The target was 4-hydroxybenzoyl-CoA thioesterase from Pseudomonadota: MSKTIIHPVRVEFGDCDPAGIVYFPNFFRWYDAASRNFFHECGVPPWRDTEKTRGIIGTPVVDISSRFVRPATYGDRIEVHSSIVEWNDKTFVMQHEIKRDGELLCEGRDVRVFAIRHPDDPARIKAIPIPADIREMCS

The starting binder was a 113-residue nanobody: QVQLQESGGGLVQPGGSLRLSCAASGTSSAMDAMGWYRQAPGKERELVASILIGGWLLYAESVEGRFTISRDNVKNTLYLQMNSLKPEDTAMYYCRDIELQSWGQGTQVTVSS

Predicted structure:
Amino acid sequence: MSKTIIHPVRVEFGDCDPAGIVYFPNFFRWYDAASRNFFHECGVPPWRDTEKTRGIIGTPVVDISSRFVRPATYGDRIEVHSSIVEWNDKTFVMQHEIKRDGELLCEGRDVRVFAIRHPDDPARIKAIPIPADIREMCS
Amino acid sequence: QVQLQESGGGLVQPGGSLRLSCAASGTSSAMDAMGWYRQAPGKERELVASILIGGWLLYAESVEGRFTISRDNVKNTLYLQMNSLKPEDTAMYYCRDIELQSWGQGTQVTVSS
């Protein structure tokens, strides 16, 4: 059984095109914010702290897919419902569903890794095996 | 509308080098996160190297130290420099735009003597 964590969002003017419709990359930004909220709600320390204690800088997105069902518009109150649906050796998959009053607006899956900085190149990261303690906290 | 076209594949001997290119065409220049994937016959498509959302570089362990991903934002072209090629690098190589969720048609790389 996986946890589902809800991240509330208010759609702001700056999230939208001139017609008041959310510009589609903002859904990906909200998935990313929802992932940070997910780990926080599971009790995982902030990434800036895990960097100091164990080198983990975050969970960058390696790939993403999304299905857009209905638009979101300026002023909407939406919820990002997020869960981890797959754990692999070095990757995990989050499912996100964005809802307005229970109605699905879009859904997405992102493939993420736990990352450390590459010792030889500040622009590079390395994916690490899934930390077992974090997996247990989020399960 | 953005279209991705790979080029630069071919036949090369073990230890050789190739440079793949992925040209993006269209009116958009919002291609910040892009990568290279490959698929060998009978295998699943796998990540080779990527410029991730946020600008981080990530390489598959099997190619680390041998392959270098880079991008020319003026030409809207993604590159993969492949050095010290091995027979196990033989595959169809695909360009991926992560944010637009699009693929190129692929370019074949064959490493054999």

The site centred on a target strand running from Val62 to Ser66. The binder's CDR3 lay against it and reached the helix bearing target Phe24, while CDR2 paired with the target backbone at Ala123 and Ile125. Numbering is sequential along each chain, not by an antibody scheme. All structures and changes in binding were computed, not measured.

## Trial 1: Asp32Arg+Glu99Gln

Binder Asp32, in CDR1, had no lasting target contact, and Glu99, in CDR3, grazed target Phe24 and Phe28. Predicted binding was diminished by the pair. Arg32 and Gln99 kept the same sparse pattern, so the contacts did not explain the loss.

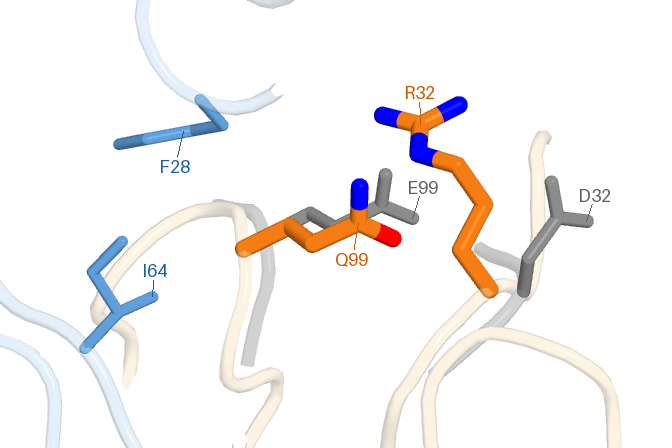
Asp32Arg+Glu99Gln near target Phe28 and Ile64, with old side chains gray, new ones orange and target residues blue. Throughout, dashed lines are the polar contacts of just the one model drawn; the text follows the consensus of the predictions, so the two can differ.

## Trial 2: Ile98Val

Ile98, in CDR3, rested against target Asp63. Relative to the running best, valine seemed to favor the modelled complex, and it was carried forward. Val98 still met Asp63, while binder Leu52 gained target Ile125 and binder Leu58 lost target Val62. Trimming a methyl group may have let the nanobody settle differently.

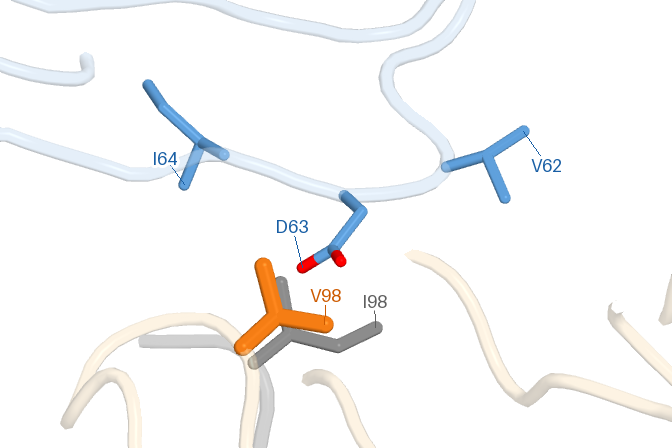
Ile98Val beside target Val62, Asp63 and Ile64.

## Trial 3: Val98Ala+Glu99Gln

Binder Val98 leaned on target Asp63, and Glu99 skimmed target Phe24 and Phe28. Substituting both weakened predicted binding. Ala98 retained Asp63 and Gln99 settled against Phe28, but binder Leu52 lost target Ile125. Either substitution could have been responsible.

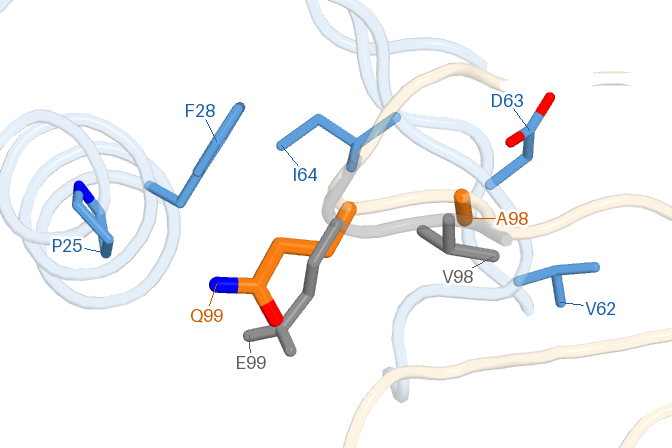
Val98Ala+Glu99Gln with target Pro25, Phe28 and Val62 to Ile64.

## Trial 4: Arg96Phe+Leu100Tyr

In CDR3, Arg96 formed a salt bridge with target Asp63 and a hydrogen bond to the target's Ile64 backbone, while Leu100 touched target Phe24. With both replaced, the target was predicted to find the nanobody a far looser partner. The variant could not be placed reliably. Phenylalanine cannot reproduce arginine's polar bonds, a plausible cause that this pair did not isolate.

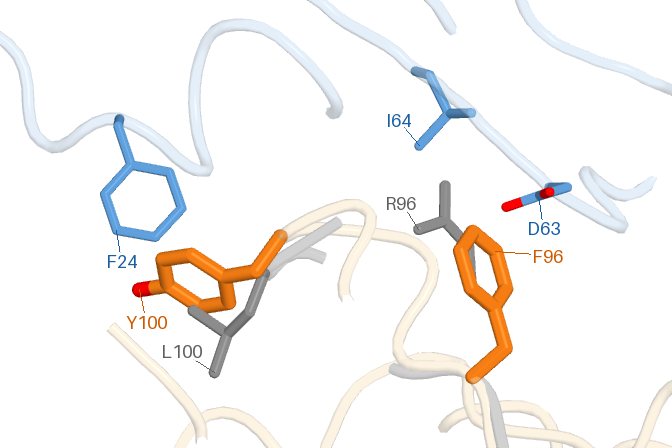
Arg96Phe+Leu100Tyr laid onto the earlier design's pose, with target Phe24, Asp63 and Ile64.

## Trial 5: Leu57Tyr+Arg96Ile

Leu57, in CDR2, made backbone hydrogen bonds with target Ala123 and Ile125 and lay against Arg124; binder Arg96 held target Asp63 and Ile64. Computed binding was greatly diminished by this pair, and no dependable pose emerged. Losing Arg96 was again a likely cause, although Tyr57 may have contributed.

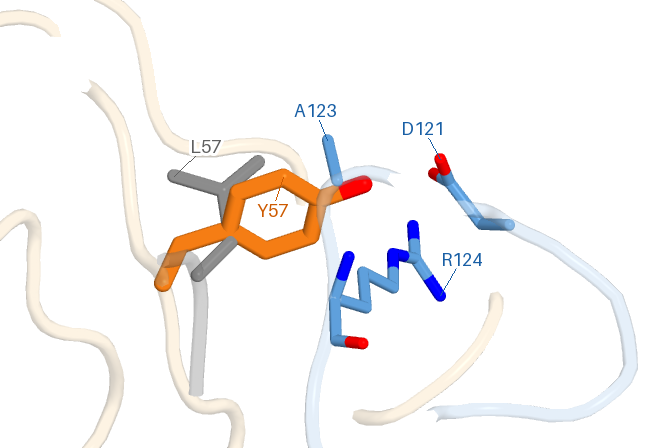
Leu57Tyr laid onto the earlier design's pose, with target Asp121, Ala123 and Arg124.

## Trial 6: Ser29Asp

Ser29, in CDR1, only brushed target Tyr23. Relative to the running best, aspartate seemed to disfavor the modelled complex. Asp29 made the same glancing contact, leaving no evident structural reason.

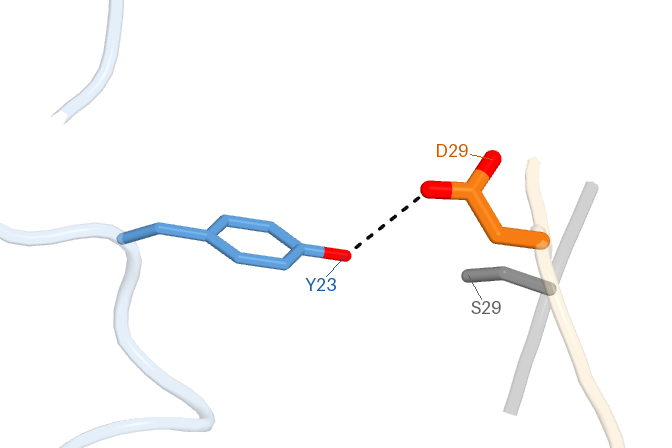
Ser29Asp beside target Tyr23.

## Trial 7: Ser29Asp+Asp32Arg

Binder Ser29 sat at the edge of target Tyr23, and binder Asp32 had no settled partner. Together these substitutions strengthened predicted binding, and both were kept. Their contacts did not change, yet adding Arg32 turned the unfavorable Ser29Asp into a gain. Charge balance may explain this, since the pair avoided having two nearby carboxylates in CDR1.

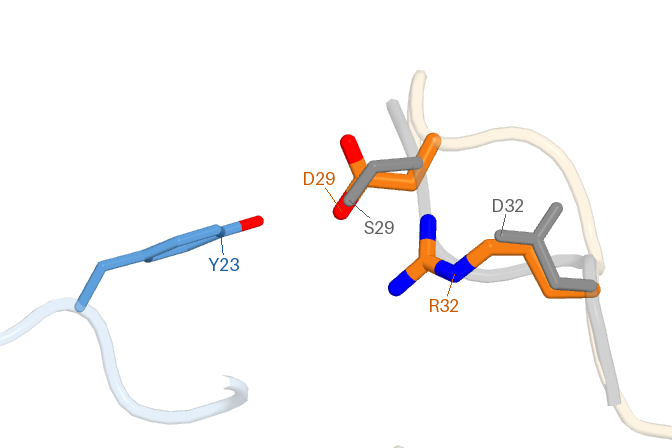
Ser29Asp+Asp32Arg with target Tyr23.

## Trial 8: Val98Ala

Binder Val98 now lay against both Asp63 and Ile64 of the target. With alanine there, the nanobody was expected to be a far looser partner. Ala98 reached only Asp63. The hydrogen bonds from binder Tyr37 to Asp63 and binder Arg96 to Ile64 disappeared, as did the contact of binder Trp56 with target Ile57. Valine's branch probably steadied the surrounding polar network.

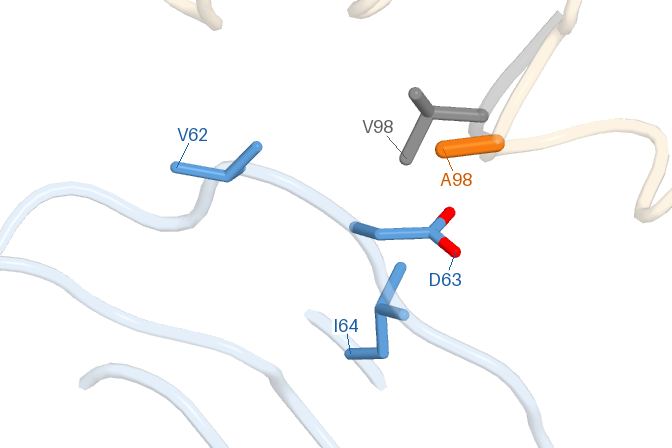
Val98Ala beside target Val62, Asp63 and Ile64.

## Trial 9: Leu52Phe

Leu52, in CDR2, nestled against target Pro60 and Ile125. Predicted binding was sharply diminished by phenylalanine. The pose was too uncertain to read contacts from, but the larger, rigid ring may not have fitted this hydrophobic patch.

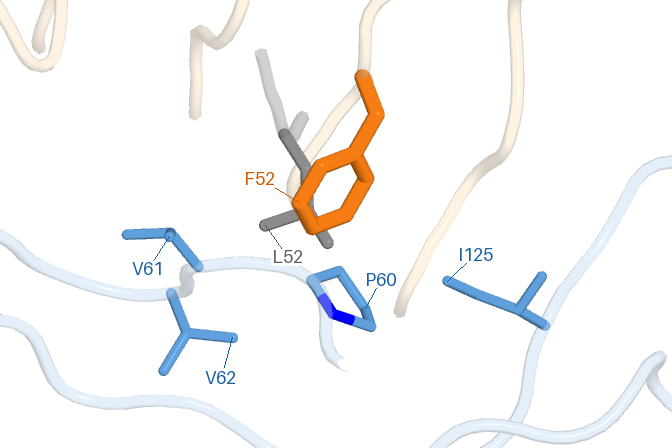
Leu52Phe with target Pro60, Val61, Val62 and Ile125.

## Trial 10: Trp56Leu

Trp56, in CDR2, spanned target Ile57, Ala123 and Ile125. Relative to the running best, leucine seemed to strongly disfavor the modelled complex. Leu56 kept Ala123 and Ile125 but lost Ile57, and binder Leu47 picked up target Val62. The interface may have shifted, though these changes hardly accounted for so large a loss.

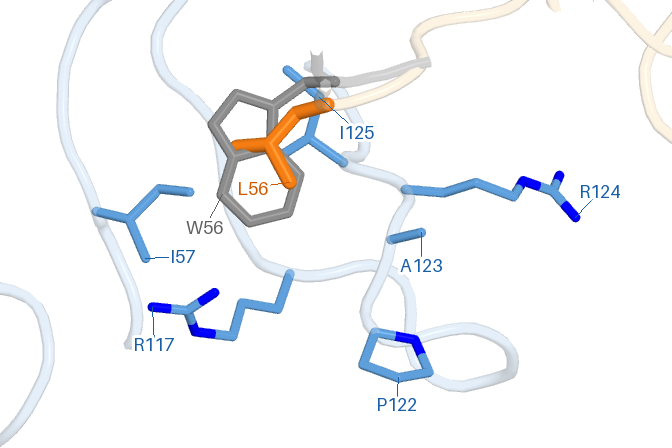
Trp56Leu with target Ile57, Arg117 and Pro122 to Ile125.

## Trial 11: Ala33Ile+Glu99Gln

Ala33, in CDR1, made no persistent contact, while binder Glu99 now rested on target Phe28. The two substitutions weakened predicted binding. Ile33 reached target Val61, but Gln99 left Phe28 and merely grazed target Phe24. Any benefit from the new hydrophobic contact was apparently outweighed.

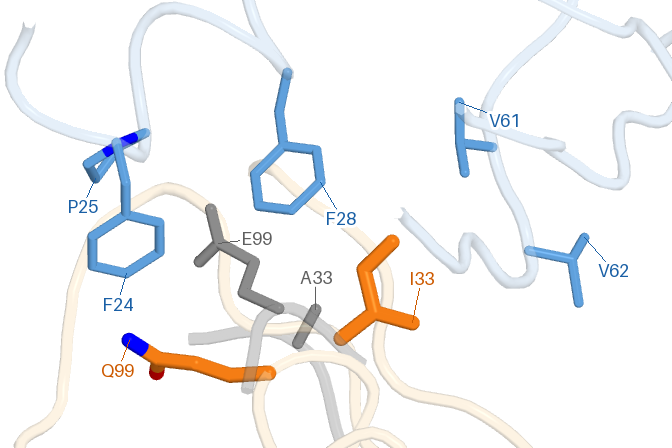
Ala33Ile+Glu99Gln with target Phe24, Pro25, Phe28, Val61 and Val62.

## Trial 12: Leu52Thr+Leu57Phe

Binder Leu52 touched target Pro60 and Ile125, and binder Leu57 paired with the target backbone while leaning on Arg124. With both replaced, the target was predicted to find the nanobody a much looser partner. No trustworthy placement resulted. Threonine may have been too small and polar for the patch, but its effect could not be separated from that of Phe57.

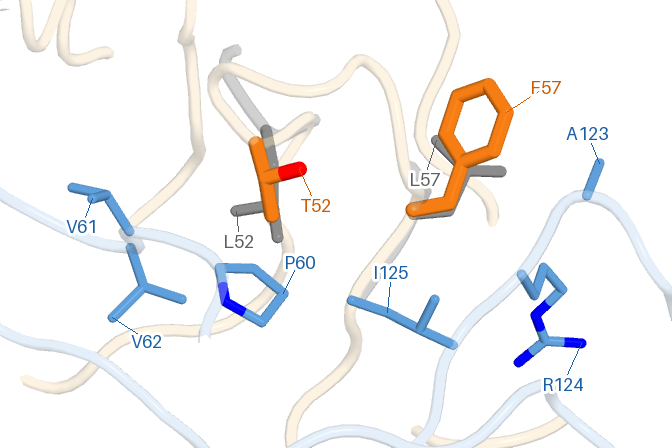
Leu52Thr+Leu57Phe with target Pro60 to Val62 and Ala123 to Ile125.

## Trial 13: Glu99Gln

Here binder Glu99, lying against target Phe28, was substituted alone. Computed binding was greatly diminished. Gln99 scarcely reached Phe28, and binder Arg96 lost its hydrogen bond to target Ile64, although binder Leu57 gained target Ala123. Glutamine is nearly the same shape, so the charge probably mattered, perhaps in organizing CDR3. The milder loss in trial 11 suggested that Ile33 had partly compensated.

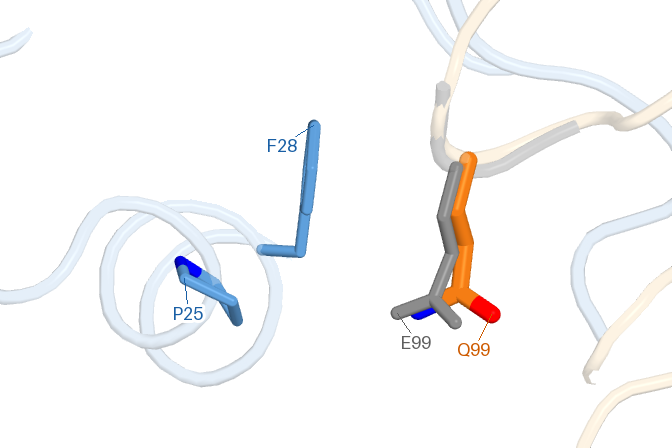
Glu99Gln beside target Pro25 and Phe28.

## Trial 14: Leu100Tyr

Leu100, in CDR3, sat against target Phe24. Relative to the running best, tyrosine seemed to strongly favor the modelled complex, and it was carried forward. Tyr100 met the same Phe24, and an aromatic ring probably complemented that surface better. This pointed to Arg96Phe as the likely source of the loss in trial 4.

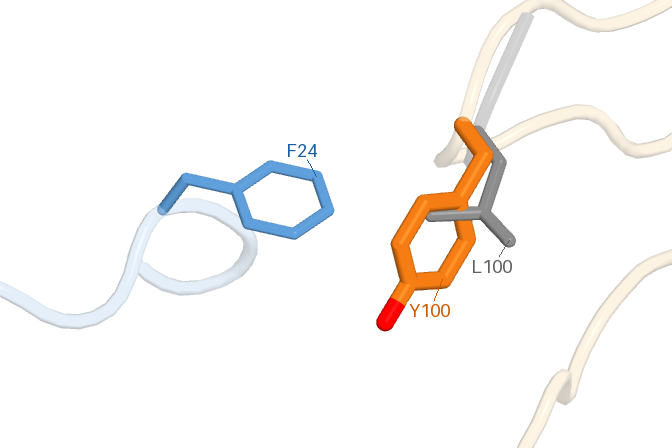
Leu100Tyr beside target Phe24.

## Trial 15: Trp56Gln

Binder Trp56 now covered target Ile57, Ala123, Arg124 and Ile125. Glutamine left predicted binding about as it was, and tryptophan was retained. Gln56 touched only Ile125, so lost coverage alone was unlikely to explain the leucine result. Leucine's branched shape may have fitted poorly, or binder Tyr100 may since have made the interface more forgiving.

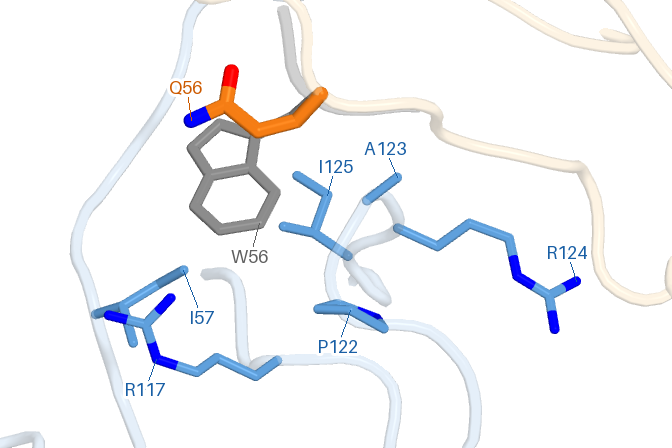
Trp56Gln with target Ile57, Arg117 and Pro122 to Ile125.

## The resulting design

The overall best carried Ser29Asp+Asp32Arg+Ile98Val+Leu100Tyr: QVQLQESGGGLVQPGGSLRLSCAASGTSDAMRAMGWYRQAPGKERELVASILIGGWLLYAESVEGRFTISRDNVKNTLYLQMNSLKPEDTAMYYCRDVEYQSWGQGTQVTVSS

It was predicted to bind far better than the start. Its interface was modelled with confidence and included a hydrogen bond from binder Asp29 to target Tyr23.

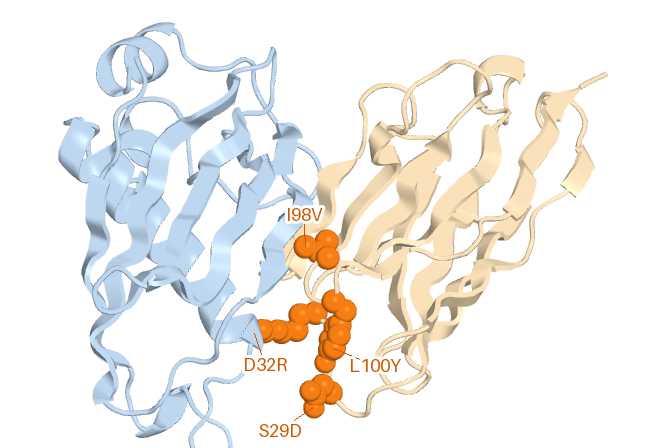
The whole final complex, with the target pale blue, the binder pale orange and side chains that differ from the start as orange spheres.

## What this target wants

The predictions favored a CDR3 with Arg96 bonded to target Asp63 and Ile64, and valine at 98 in preference to the larger isoleucine or smaller alanine. Toward the helix, they favored a charged Glu99 by target Phe28 and an aromatic Tyr100 on target Phe24. In CDR1, Asp29 was favored only alongside Arg32.

In CDR2, they favored an aliphatic Leu52 by target Pro60, and Leu57 pairing with the target backbone, though position 57 was never varied alone. Position 56 accepted tryptophan or glutamine in the final background. The framework added contacts that went untested, from Tyr37 to target Asp63, Glu61 to target Lys90, and Glu64 to target His118 and Arg124.

The predictions argued against removing Arg96, shrinking Val98, neutralizing Glu99, or placing phenylalanine at 52 or leucine at 56. Aromatic residues at 57 and threonine at 52 remained suspect, having appeared only in unfavorable pairs.